User: The target is a VRR-NUC domain-containing protein from Pleionea sediminis: VIMPLKPKKRKRNIEDTHQRAVINWSRLIKLPSSKLFEPNTTLFDYLFHVPNGGGRSKAEAGILKSLGVKAGVSDLVLAIPTTEYSGLYLEMKPPKLYPSRVSETQKQWKERMNRVGYFCDIAYGSIQAQKIIADYLREHVWIRGGDNRVGSH

The starting design is a 74-residue minibinder: DEKYKLILEQAKSEAELLGDDVYDVRDNEEEAVEYLAEEIRMLAEVRLPSKIAKSVTDEEFKELAKEFFKYLFN

The predicted pose of the binder on its target:
Amino acid sequence: VIMPLKPKKRKRNIEDTHQRAVINWSRLIKLPSSKLFEPNTTLFDYLFHVPNGGGRSKAEAGILKSLGVKAGVSDLVLAIPTTEYSGLYLEMKPPKLYPSRVSETQKQWKERMNRVGYFCDIAYGSIQAQKIIADYLREHVWIRGGDNRVGSH
Amino acid sequence: DEKYKLILEQAKSEAELLGDDVYDVRDNEEEAVEYLAEEIRMLAEVRLPSKIAKSVTDEEFKELAKEFFKYLFN
Repeated sequence: VIMPLKPKKRKRNIEDTHQRAVINWSRLIKLPSSKLFEPNTTLFDYLFHVPNGGGRSKAEAGILKSLGVKAGVSDLVLAIPTTEYSGLYLEMKPPKLYPSRVSETQKQWKERMNRVGYFCDIAYGSIQAQKIIADYLREHVWIRGGDNRVGSH
Repeated sequence: DEKYKLILEQAKSEAELLGDDVYDVRDNEEEAVEYLAEEIRMLAEVRLPSKIAKSVTDEEFKELAKEFFKYLFN
């Protein structure tokens, strides 16, 4: 007996679901109290989405371009600098079981950000994204003054 | 035994959050198990104390992945 397969989802929907999972996870991750972070600060307070995609009218796209919207900018930004990196940019893709490609503008953005001192990477699925972000916080000194306890090294 | 329950709980919780975006790998259990073992390992490393995740062997992650496969596709 052959079990019916789920219909394939559009690639955009799968990617968005995984990005949402990263955002939801970030709300649950408290940053340690320190001179830098107020009590009850979460990872979500410093992780945000750059809305570069989605359907837009021609007029709306033109306005946003004139205001500085830039193709290829990564989906997520973590605004916590370390001694090694000025911050983290993370491009979201569906898990590797699903076809995807990295656009030329995304490759250029990654190269530019890495060259000027940002950590910029691509995550295939929410779990890989969570691991990249957790490793970034665990493995780099990011609190001036020596208190580096997020991710318990 | 408790560490294995914790790891599976994290995997099941993430699958519920993802909903119908959970894996399209039902055609080949062996390939699915290898993939799921790596996903479960990464998730354990993110969510659980480091000593718990490090105490679990590759073979144990594969066994957990087999159990998780049953959860996903039973």

Where do they meet?

Expert: The binder's first two helices lie against a helical surface formed by target T17, H18, W25, I127, Q130 and K131, and reach target loops at L5, K9 and L97. All structures and outcomes here are computed, so real binding may differ. Each candidate is compared with the template, the best design so far.

User: Are D27A and V46K likely to reinforce the interaction?

Expert: No, they likely undermine it. Binder loop residue D27 has no steady contact, but V46 in helix 2 rests against target W25, Q130 and K131. A lysine there might repel K131, though the candidate cannot be placed reliably enough to tell.

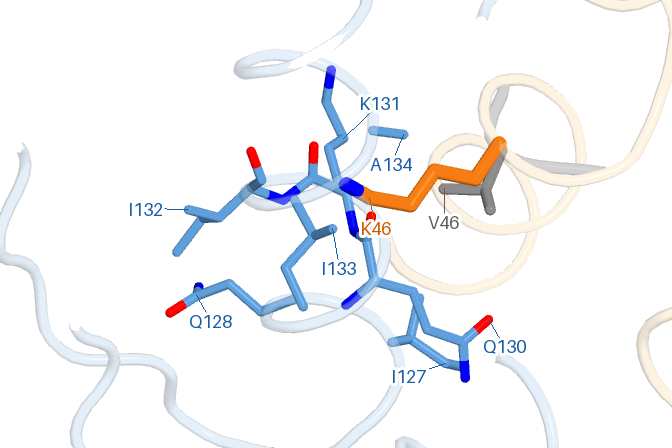
V46K overlaid on the template's pose near target Q130 and K131, with the old side chain gray, the new one orange and target residues blue. Each close-up shows one of several predicted models, with close polar atoms joined by dashes; some don't hold up in repeat predictions, and the text doesn't count them.

User: Does the candidate with M42E and E45A retain less affinity than the template?

Expert: Yes, it is predicted to retain less, and its position becomes uncertain. In helix 2, M42 covers target I127, Q128 and K131, while E45 forms a salt bridge with K131. Losing either the greasy cover or the charge pair could be responsible.

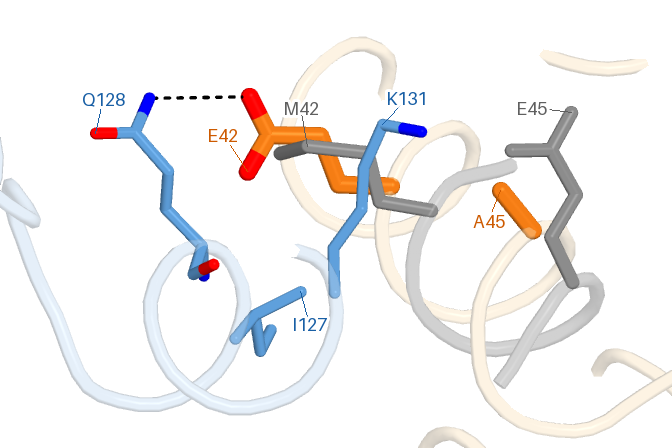
M42E and E45A beside target I127, Q128 and K131.

User: What do R26M and E39F do to binding?

Expert: Decline, as predicted. In the template, loop residue R26 leans on target L5, and E39 in helix 2 on target I127. Hydrophobic replacements might seem suited to those partners, but no dependable arrangement emerges, and the contacts don't explain why.

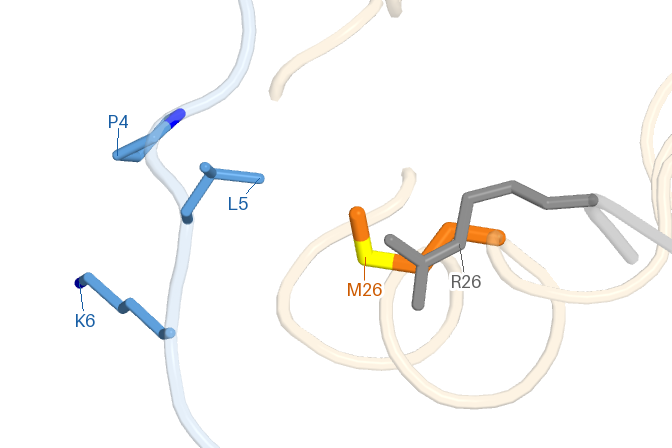
R26M near target P4, L5 and K6.

User: Should D24N, E39Q and S50R strengthen the interaction?

Expert: Yes, they likely do, and this becomes the template. The binder shifts. In its loop, N24 settles against target L97 and Y98, where aspartate made only glancing contacts, and binder Y23 moves from L97 to target I127. Q39 loosens its contact with I127, and R50 in helix 3 approaches the like-charged target R138. The neutral amide may suit the L97 patch, but its contribution isn't isolated.

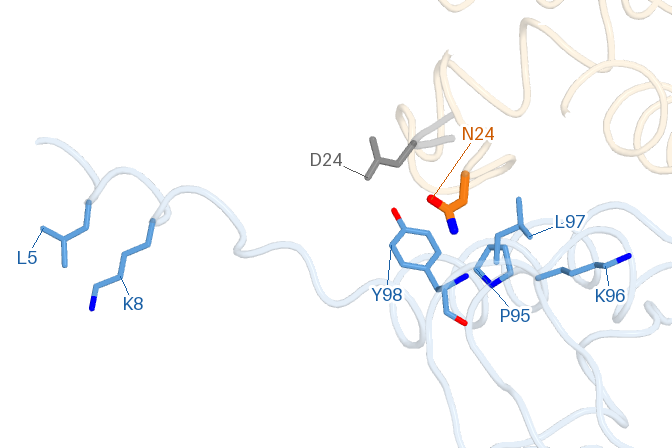
D24N beside target L97 and Y98.

User: With V22M and L43Y, is less affinity retained?

Expert: Yes, far less is predicted, with no reliable placement. V22 in helix 1 sits against target H18, and L43 in helix 2 against target I127. Both replacements are larger and may crowd the interface.

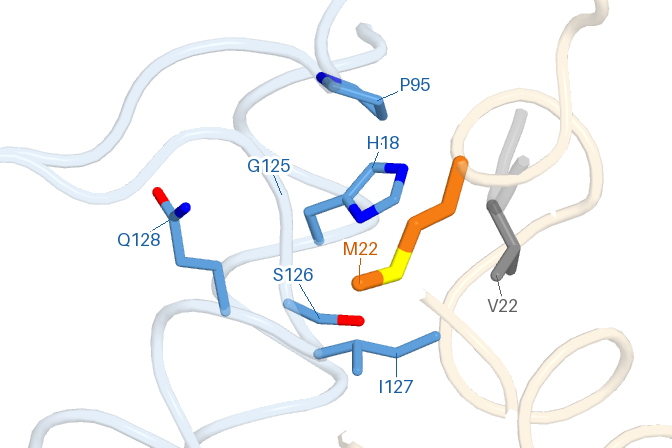
V22M overlaid on the template's pose near target H18 and I127.

User: A verdict on the binding consequence of L18T and V22K?

Expert: None, or nearly none, is expected, so the template stays. In helix 1, the smaller T18 keeps target H18 but gives up target T17 and A21, while K22 loses H18. As the binder shifts, its V25 gains target L97, perhaps offsetting contacts also lost at binder Y23 and N24.

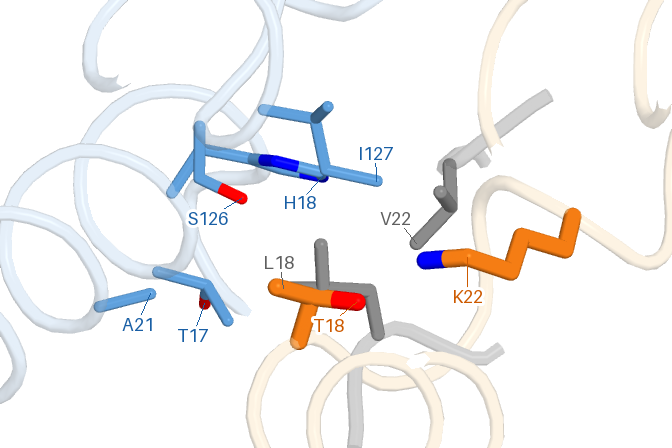
L18T and V22K near target T17, H18 and A21.

User: Is the interaction likely to be reinforced by V22H and R47E?

Expert: No, it is likely badly undermined, leaving the binder's position unresolved. V22 touches target H18, while R47 in helix 2 lies against target W25 and hydrogen-bonds to Q130. Since position 22 tolerates lysine alongside L18T, I suspect the shorter, oppositely charged E47 more.

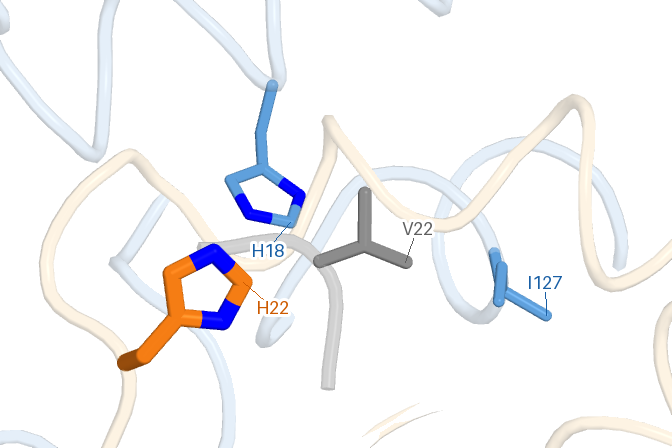
V22H overlaid on the template's pose beside target H18 and I127.

User: Does a candidate carrying V25W, V46E and L48T retain less affinity?

Expert: Yes, much less is predicted, and it finds no convincing fit. Of the two binder loop residues, V25 grazes target L97 and L48 has no steady partner. V46E puts a charge against target W25, Q130 and K131, which may be costly, although the bulky new tryptophan could also interfere.

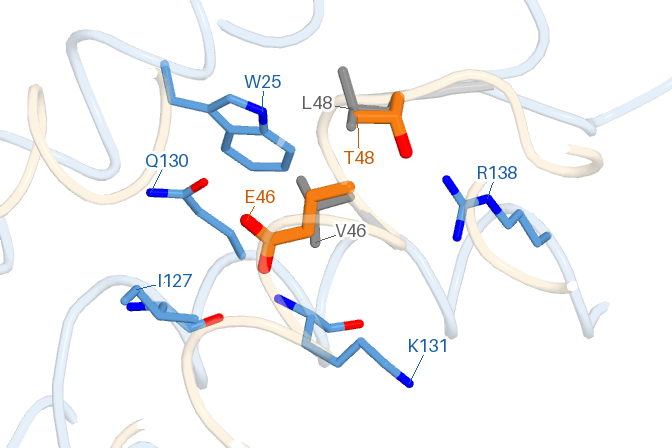
V46E and L48T overlaid on the template's pose near target W25, Q130 and K131.

User: Sum up Q39E with E45Q.

Expert: Improvement, predicted to be large, making this the template. Position 39 still only brushes target I127, and Q45 gives up the salt bridge to target K131. The binder shifts, and helix 1 finds new partners: L17 meets target H18, L18 moves to I127, and D21 hydrogen-bonds to H18, while E14 loses its bond to Q130. The gain may come from this reseating rather than from the mutated side chains' own contacts.

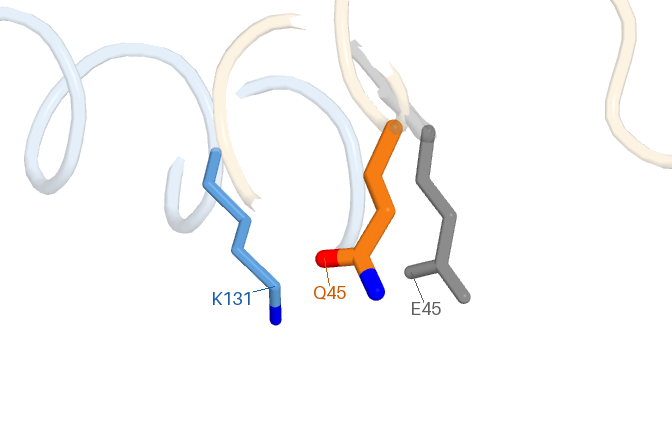
E45Q beside target K131.

User: Are E16D, G19Q, E31K and E39Q likely to reinforce the interaction?

Expert: Yes, likely so, and all four carry forward. In helix 1, D16 stays clear of the target and Q19 skims target K6. In helix 2, K31 and Q39 firm up previously faint contacts with target L97 and I127 respectively, though V46 loses target W25. Lysine's long hydrocarbon stem may suit leucine, but the credit can't be divided.

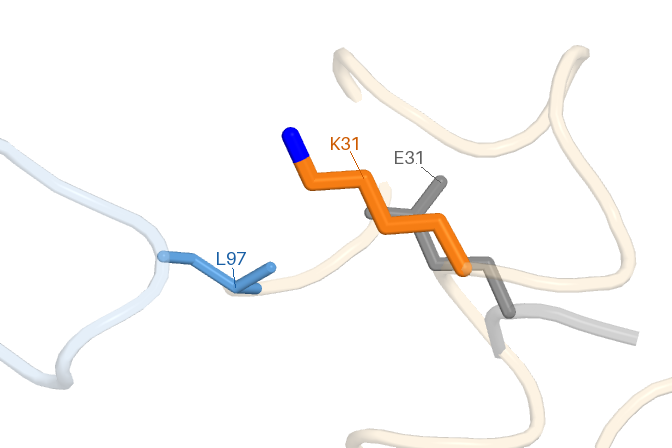
E31K beside target L97.

User: Do D20N and K54E leave less affinity than the template has?

Expert: No, predicted affinity is about the same, and neither is kept. Position 20 in helix 1 trades a light touch on target K6 for one on K9, and position 54 in helix 3 stays out of contact. Binder R50 loses a salt bridge to target E139, and Q45 a backbone hydrogen bond to target R138, suggesting these matter little.

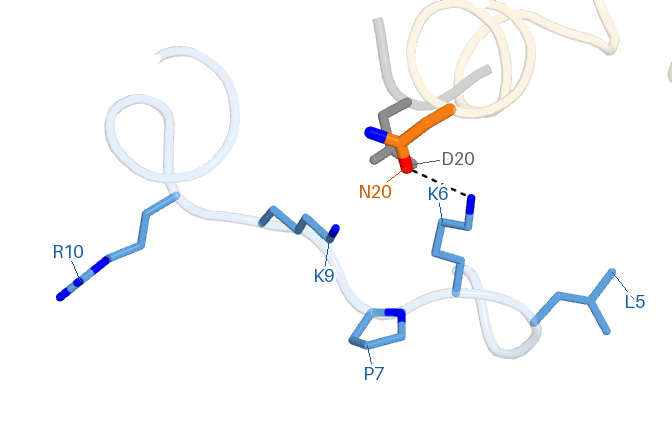
D20N near target K6 and K9.

User: What verdict describes binding with Y35G, Q45V and N74F?

Expert: Decline, and a steep one in the prediction, with no trustworthy placement. Y35 in helix 2 covers target P95 and L97, Q45 lies along target K131, and terminal N74 has no steady contact. Glycine removes the ring and tends to destabilize helices, making it a plausible culprit.

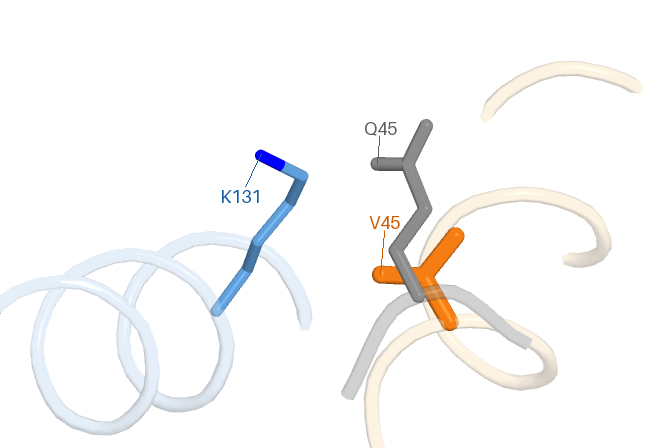
Q45V beside target K131.

User: Would Y23F and V46Y reinforce the interaction?

Expert: Yes, they likely would, and they enter the template. F23, at the end of helix 1, keeps target K6 and adds L5. Y46 keeps valine's contacts with target Q130 and K131, reaches A134, and hydrogen-bonds to W25 and Q130. Tyrosine offers a broad ring and a polar tip, which seems to suit this mixed surface. Binder E14 also gains target I127, while R50 leaves target R138 and E139.

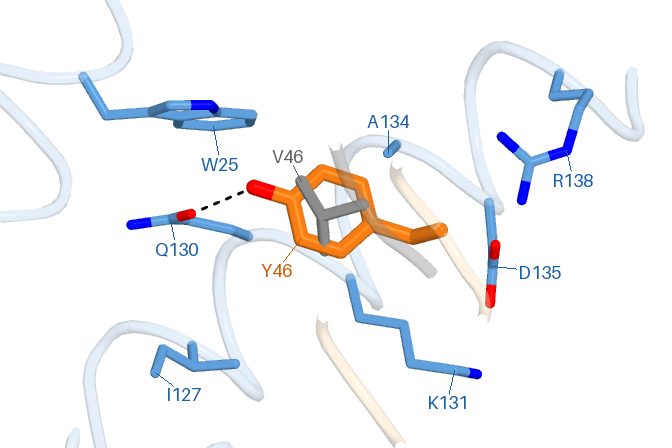
V46Y among target W25, Q130, K131 and A134.

User: Is less affinity retained with D21R, V22M, K31W and R47E?

Expert: Yes, far less is expected, and the binder has no clear position. In the template, D21 hydrogen-bonds to target H18 and, through a backbone bond, to Y98, while R47 bonds to target Q130. Both charges are reversed, which may break these links. V22 and K31, both near target L97, also grow bulkier.

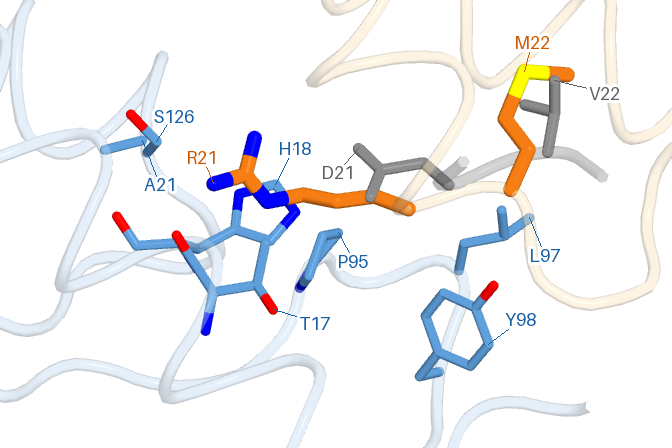
D21R and V22M overlaid on the template's pose near target H18, L97 and Y98.

User: Give me a verdict on E14D, D20V and Y35F.

Expert: Decline, predicted to be severe. The mutations shorten E14, which reaches target I127, remove the salt bridge D20 now makes with target K6, and strip the hydroxyl from Y35 beside target P95 and L97. Without a credible structure, the cause stays open.

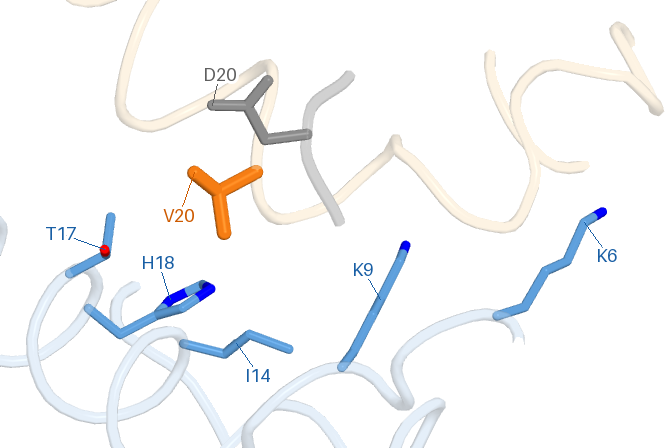
D20V near target K6 and K9.

User: Is the interaction likely to gain from Y35R, Q39E and L43I?

Expert: No, it likely suffers greatly, and the binder's placement is doubtful. Arginine replaces the flat ring over target P95 and L97, and isoleucine changes the shape presented to target I127. An earlier template carries E39, so I suspect the other two more.

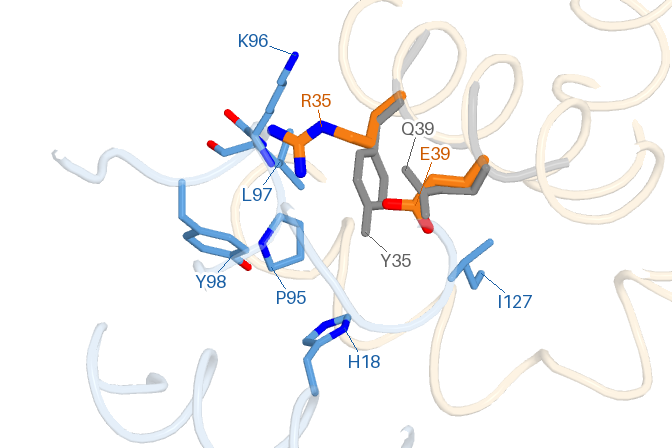
Y35R and Q39E overlaid on the template's pose near target P95, L97 and I127.

User: Does the candidate with Y4H, F23Y and Y46V retain less affinity?

Expert: Yes, it is predicted to retain less. Position 4 in helix 1 has no steady contact either way, and Y23 actually adds hydrogen bonds to the backbone of target L5 and K6. V46 loses target A134 and the bonds to W25 and Q130, and binder E14 leaves target I127. That points toward Y46 as the valuable residue, without isolating it.

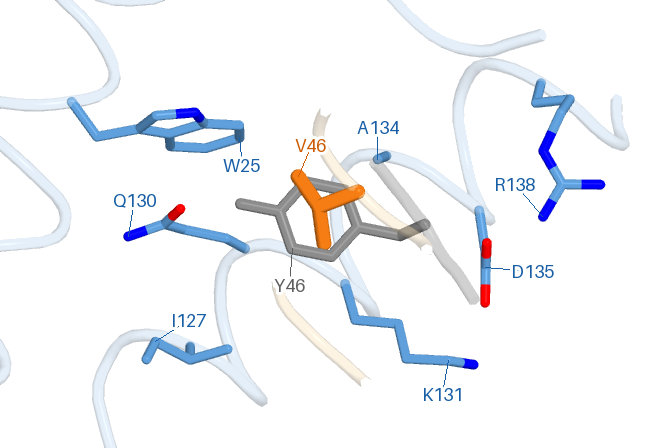
Y46V among target W25, Q130, K131 and A134.

User: And, K31L with Y46L?

Expert: Decline, a large predicted one. L31 still meets target L97, but L46 touches only target Q130, with no hydrogen bonds. Binder E14 and L18 also lose target I127, and M42 loses K131. Leucine apparently cannot stand in for tyrosine here, though K31L may contribute.

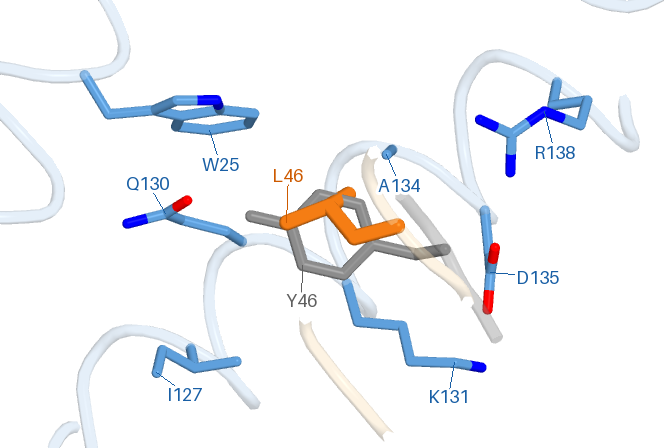
Y46L near target W25, Q130 and K131.

User: Which design is best overall, and what does this target want?

Expert: The best is the template established by Y23F and V46Y, with a confidently modelled interface and far stronger predicted binding than the start: DEKYKLILEQAKSEADLLQDDVFNVRDNEEKAVEYLAEQIRMLAQYRLPRKIAKSVTDEEFKELAKEFFKYLFN

It carries E16D, G19Q, Y23F, D24N, E31K, E39Q, E45Q, V46Y and S50R.

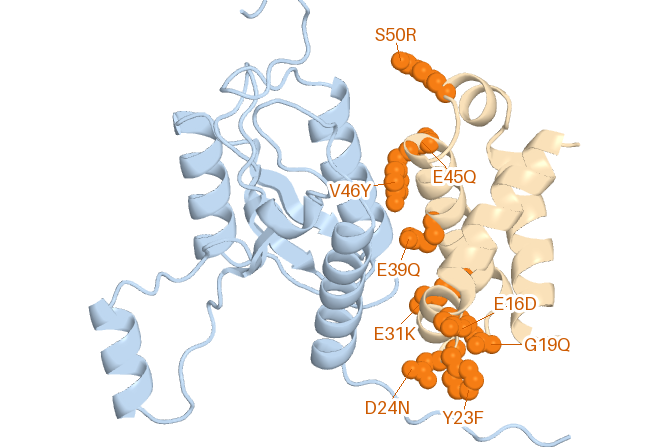
The final complex, with the target pale blue, the binder pale orange and side chains that differ from the start as orange spheres.

The predictions favor hydrophobic cover for target I127, supplied by binder L18, M42 and L43, and a tyrosine at binder position 46 that lies along target K131 and hydrogen-bonds to W25 and Q130. Binder R47 also bonds to Q130, while a neutral Q45 serves beside K131. Target H18 takes a hydrophobic neighbor in binder L17 and a hydrogen bond from D21. Around the target's loops, the favored binder presents Y35, V25 and K31 to the P95 and L97 patch, and F23 and D20 to the L5 and K6 segment.

Since the mutations come in groups, the cautions are inferences. The predictions disfavor charged or aliphatic replacements at binder position 46, reversed charges at D21 or R47, and replacing Y35, M42 or L43, even with close chemical relatives at 35 and 43.